# Shaping a minibinder for the UPF0301 protein FTT_0985

The target is the UPF0301 protein FTT_0985, from Francisellaceae.

Target sequence: MYQNHKSEILLATPLIKDDIVFTKSVVYLCQNDRHGAMGLIINKPLADTLKDVFEELHIPHTNTFKEILEYPLYMGGPISPHKIMILHTTNGRNYTSTIKLDEGLAITASIDILEDIANNILPEYFLPVVGYSCWTANQLTDEIKSNDWIVTNKLNKKILFNHENKVKWQNHLEHAGYTLQSLDTLFNRNTGNC

Starting minibinder: SEAEDLERRLNALRERAETDPEAAEEALELSYEILDIGGSSDAIIEFFSPLYNRFGAMGPERSPRARKILRLFLRILRDS

All the structures and binding effects described here come from computer prediction, and none has been measured in a laboratory.

## Positions along the binder's helices

The first variant carries R78T, in the binder's helix 4, and predicted binding is reduced. The comparison is always with the reference, the best design so far, which for now is the starting sequence. Neither design has a reliable placement on the target, so contacts cannot explain the difference.

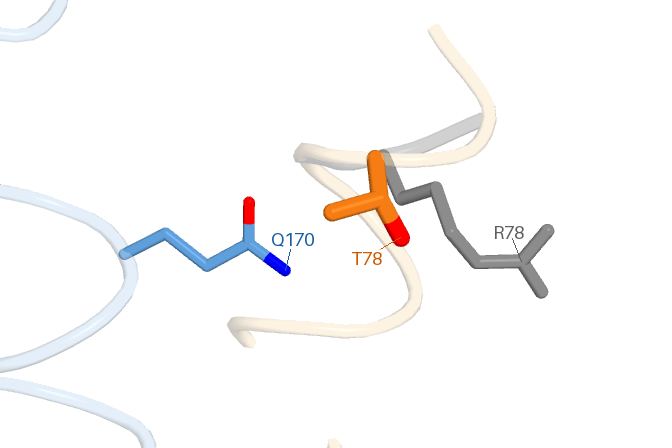
R78T near target Q170, with the old binder laid onto the new pose, the old side chain in gray, the new one in orange and the target residue in blue. Dashes in these pictures mark polar contacts in a single prediction; some don't hold up in repeat predictions, and the text doesn't count them.

I45P, in helix 3, is disfavored by the calculation. Again there is no dependable binding position to examine. Proline lacks the backbone hydrogen that helices use for hydrogen bonding, so it may unsettle the binder's own fold.

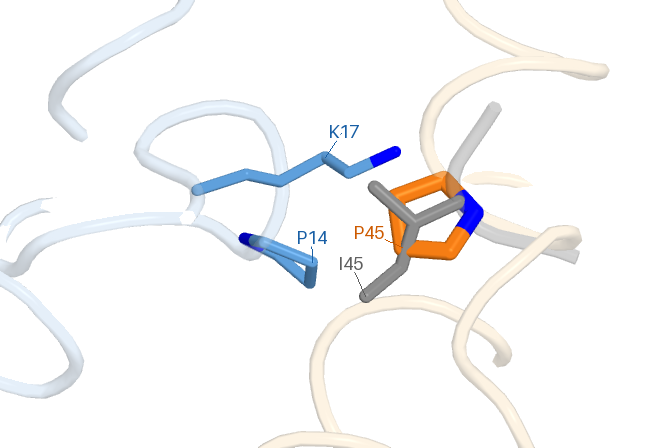
I45P with target P14 and K17, the old binder laid onto the new pose.

With Y52R in helix 3 and F73T in helix 4, predicted affinity is lower. Both mutations exchange an aromatic ring for a polar side chain, which could cost hydrophobic packing. The docking is uncertain before and after, however, and the two effects cannot be separated.

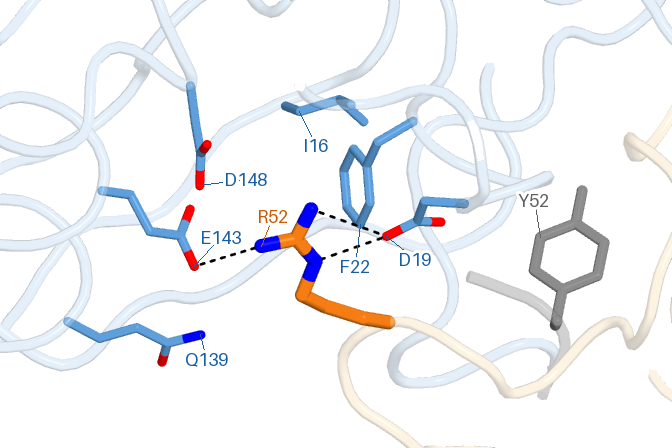
Y52R with target I16, D19, F22, Q139, E143 and D148, the old binder superimposed on the new pose.

The pairing of E33R in helix 2 with I45E in helix 3 is computed to be unfavorable. One mutation reverses a charge, and the other adds a charge at a hydrophobic position. The binder's placement remains unresolved, leaving no contacts to interpret.

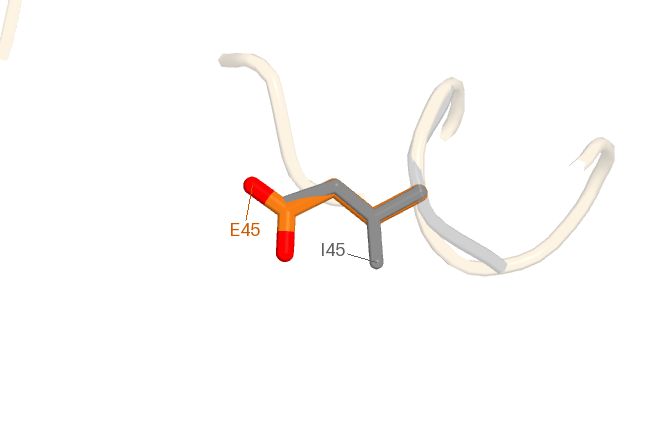
I45E, with the old binder laid onto the new pose and no target residue close enough to draw.

With R65L, in helix 4, the modelled interface improves greatly, and this variant becomes the reference. The binder now takes up a well-defined position, yet its L65 makes no consistent contact with the target, so direct contacts do not explain the gain. Leucine might stabilize the binder's helices, or losing the positive charge might help indirectly.

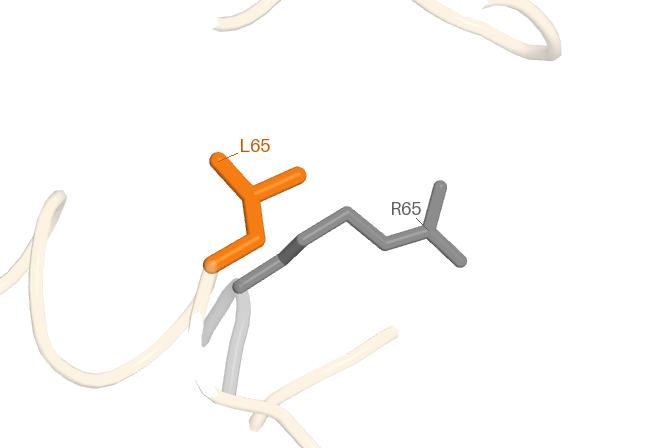
R65L, with no target residue near enough to be shown.

## The face of helix 4 and its helix 3 neighbors

I45M, in helix 3, lowers predicted affinity relative to the new reference. The binder's isoleucine rests against target H82, while methionine reaches both P81 and H82 in that loop. Touching more of the target is evidently not enough, and the stiffer, branched isoleucine may simply fit this spot better.

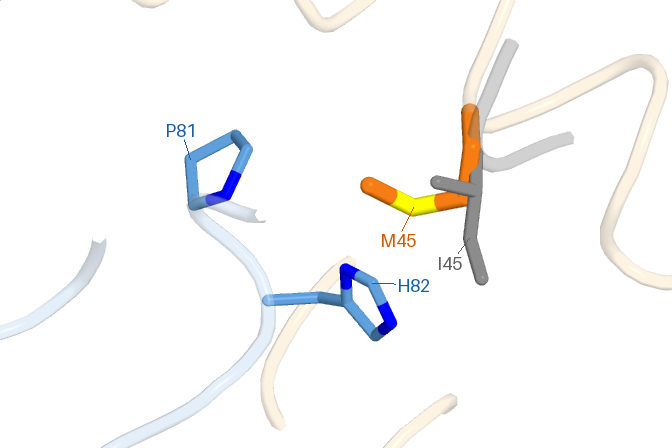
I45M beside target P81 and H82.

L74H, in helix 4, makes the modelled interface deteriorate sharply. In the reference, the leucine lies against V53 and E56 of a target helix, and with histidine the binder can no longer be placed reliably. A polar ring is probably a poor match for a surface offering a valine and the carbon stem of a glutamate.

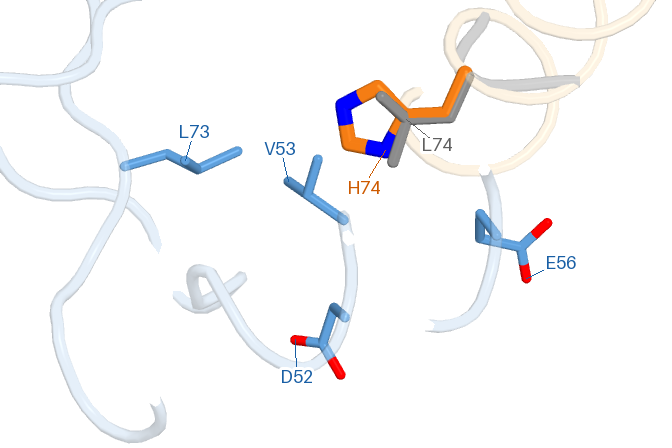
L74H with target D52, V53, E56 and L73, the variant laid onto the earlier design's pose.

Near the end of the same helix, R78F is strongly disfavored by the calculation. The binder's arginine hydrogen-bonds to the backbone of target E56 and to target H58, while lying along L57 and H58. A phenylalanine side chain can make neither hydrogen bond, which may be part of why this variant has no settled binding position.

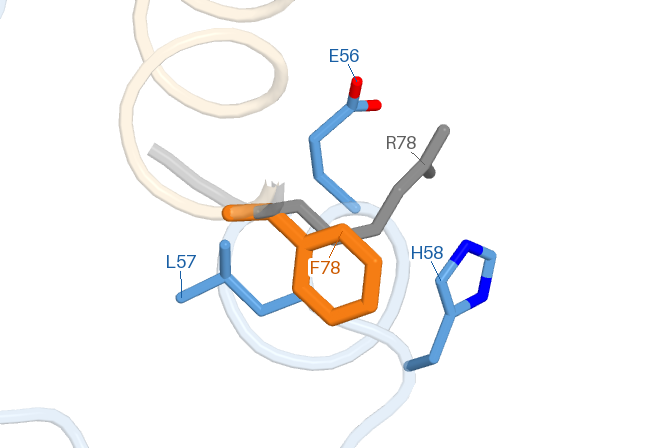
R78F beside target E56, L57 and H58.

When the mutation is R78E, predicted binding is greatly reduced. The arginine's hydrogen bonds and packing give way to an uncertain docking. Glutamate cannot donate a hydrogen bond to a backbone carbonyl, and it would bring a negative charge close to target E56, so repulsion plausibly adds to the loss.

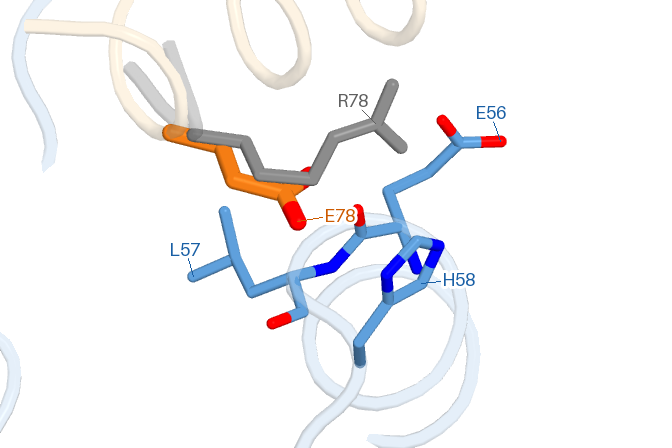
R78E with target E56, L57 and H58, the variant superimposed on the earlier design's pose.

F73L, also in helix 4, gives much lower predicted affinity. The binder's phenylalanine sits against target P81 and H82, and the leucine variant has no dependable placement. Hydrophobic character alone seems insufficient here: a broad, flat ring likely meets the proline and histidine rings in a way that leucine cannot.

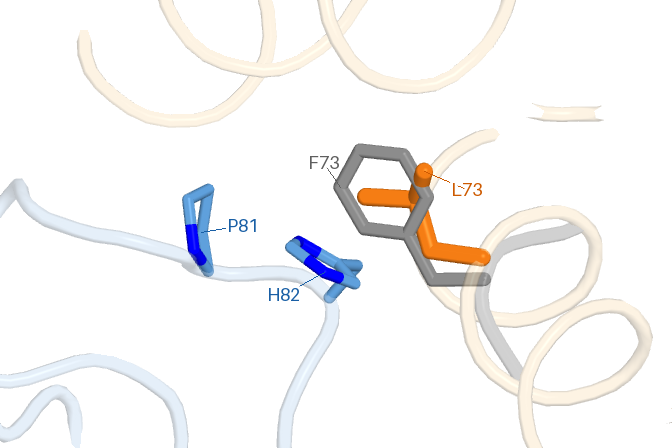
F73L with target P81 and H82, the variant laid onto the earlier design's pose.

Together, A57K in helix 3 and L70F in helix 4 are computed to be unfavorable. Lysine touches the same target residues as alanine did: I20, V21 and M75. Phenylalanine keeps the leucine's contact with target D48 and adds target V53, L73 and V130.

Elsewhere, the binder's R67 and R71 both lose their salt bridges to target D48, and R71 loses contact with target D52. The bulkier ring may shift helix 4 enough to break these charge pairs, although neither mutation is tested alone.

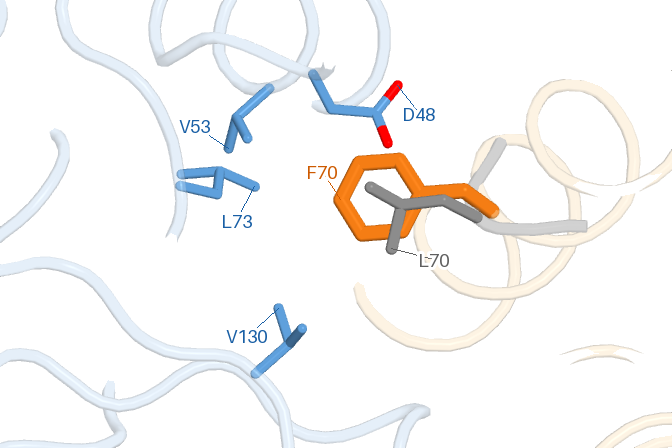
L70F among target D48, V53, L73 and V130.

With R78Y, predicted binding is reduced. Tyrosine preserves the packing against target L57 and H58 but lacks the arginine's hydrogen bonds to H58 and the E56 backbone. The penalty is milder than for phenylalanine or glutamate, perhaps because tyrosine offers both a packing surface and a neutral polar tip. Taken together, the replacements suggest that this site prefers arginine's combination of reach, positive charge and hydrogen bonding.

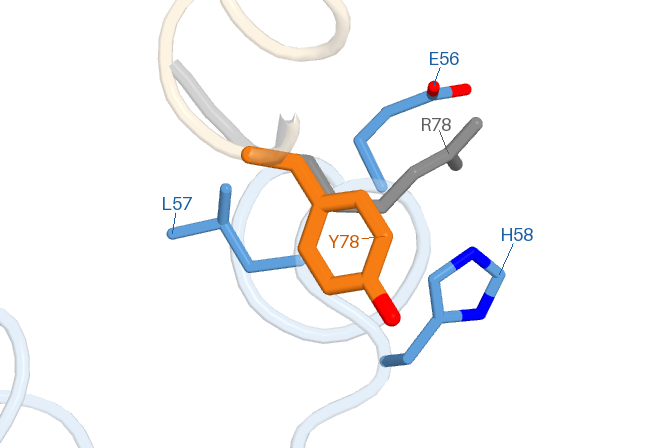
R78Y beside target E56, L57 and H58.

## Helix 3 and the target loop around M75

G56V, in helix 3, is favored by the calculation and joins R65L in the reference. Glycine only grazes target L46 and M75, whereas valine settles against both. The added hydrocarbon probably fills a gap beside these two hydrophobic side chains, and replacing a flexible glycine may also steady the helix.

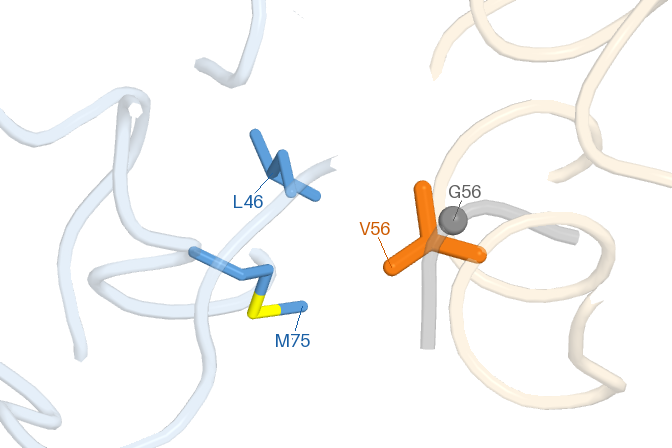
G56V beside target L46 and M75.

Combining N53V in helix 3 with S63E in helix 4 gives higher predicted affinity, and both mutations are carried forward. The binder's asparagine touches target P78 and hydrogen-bonds to its backbone. Valine gives up that bond but lies against both P78 and P81, whose nonpolar rings should suit it.

At binder position 63, glutamate makes fuller contact with target A47, which serine only brushes. The binder's Y52 also gains a contact with target M75. Closer packing may outweigh the lost hydrogen bond, but the credit cannot be assigned to either mutation alone.

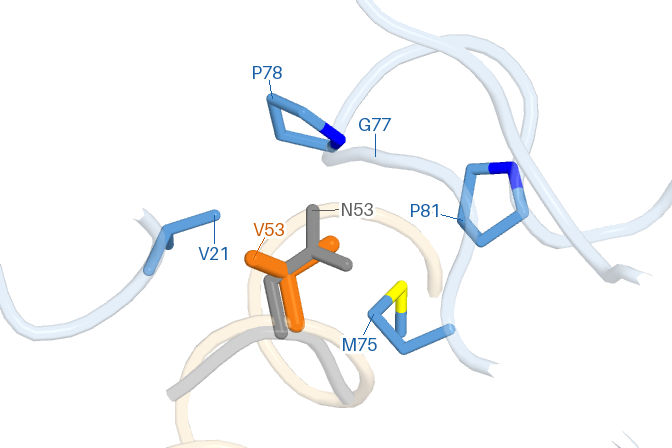
N53V with target V21, M75, G77, P78 and P81.

With I45T and V53Q, both in the binder's helix 3, the modelled interface deteriorates. Threonine still meets target H82, though it has less hydrophobic surface than isoleucine. Glutamine keeps target P78, exchanges P81 for M75 and forms a hydrogen bond to the backbone of target G77. Both mutations make this face more polar, and the new bond may not repay the cost of taking polar groups out of water. Either change could be responsible, and neither is kept.

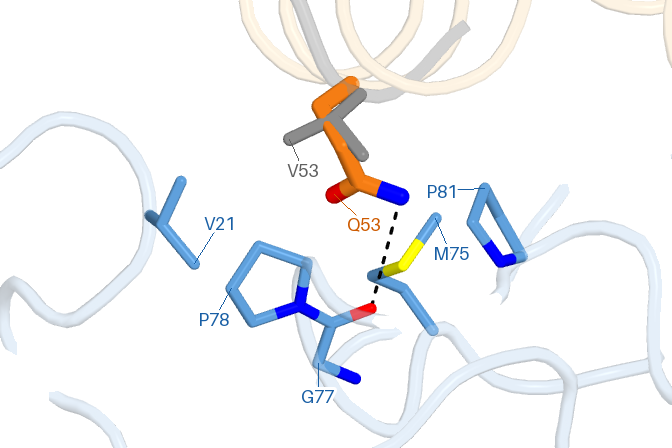
The binder's V53Q with target V21, M75, G77, P78 and P81.

## The interface as a whole

The best design overall carries N53V, G56V, S63E and R65L. Its predicted binding is greatly improved over the start, and its interface is modelled with confidence.

Final minibinder: SEAEDLERRLNALRERAETDPEAAEEALELSYEILDIGGSSDAIIEFFSPLYVRFVAMGPEREPLARKILRLFLRILRDS

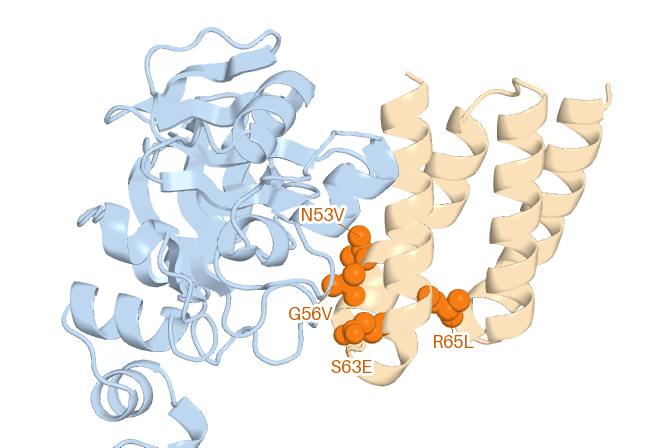
The whole final complex, with the target in pale blue, the binder in pale orange and the side chains that differ from the start as orange spheres.

On the binder's helix 3, the predictions favor a mostly nonpolar face against the target's loops. Binder I45 meets target H82, S49 meets P81, and the aromatic Y52 spans M75, P81 and V130. Compact hydrophobic side chains complete this face: valine at 56 against target L46 and M75, alanine at 57 against target I20, and valine at 53 against target P78 and P81. The last is supported only in combination with the binder's E63, which lies against target A47.

On helix 4, they favor a hydrophobic middle flanked by arginines. The binder's F73 supplies a ring for target P81 and H82, while its leucines at 70, 74 and 77 cover target D48, V53, E56 and L57. On one side, binder R67 forms salt bridges with target D48 and D52. On the other, binder R78 forms a salt bridge with target E56 and hydrogen-bonds to that residue's backbone and to H58. Leucine is also strongly preferred to arginine at binder position 65, despite having no steady partner on the target.

The calculations argue most strongly against removing the ring at binder position 73, putting histidine at 74, or replacing the arginine at 78. They also disfavor every replacement tried for I45, alone or in a pair. Extra contacts deserve caution when they come with lost salt bridges or a more polar helix 3, since both trades accompany lower predicted affinity.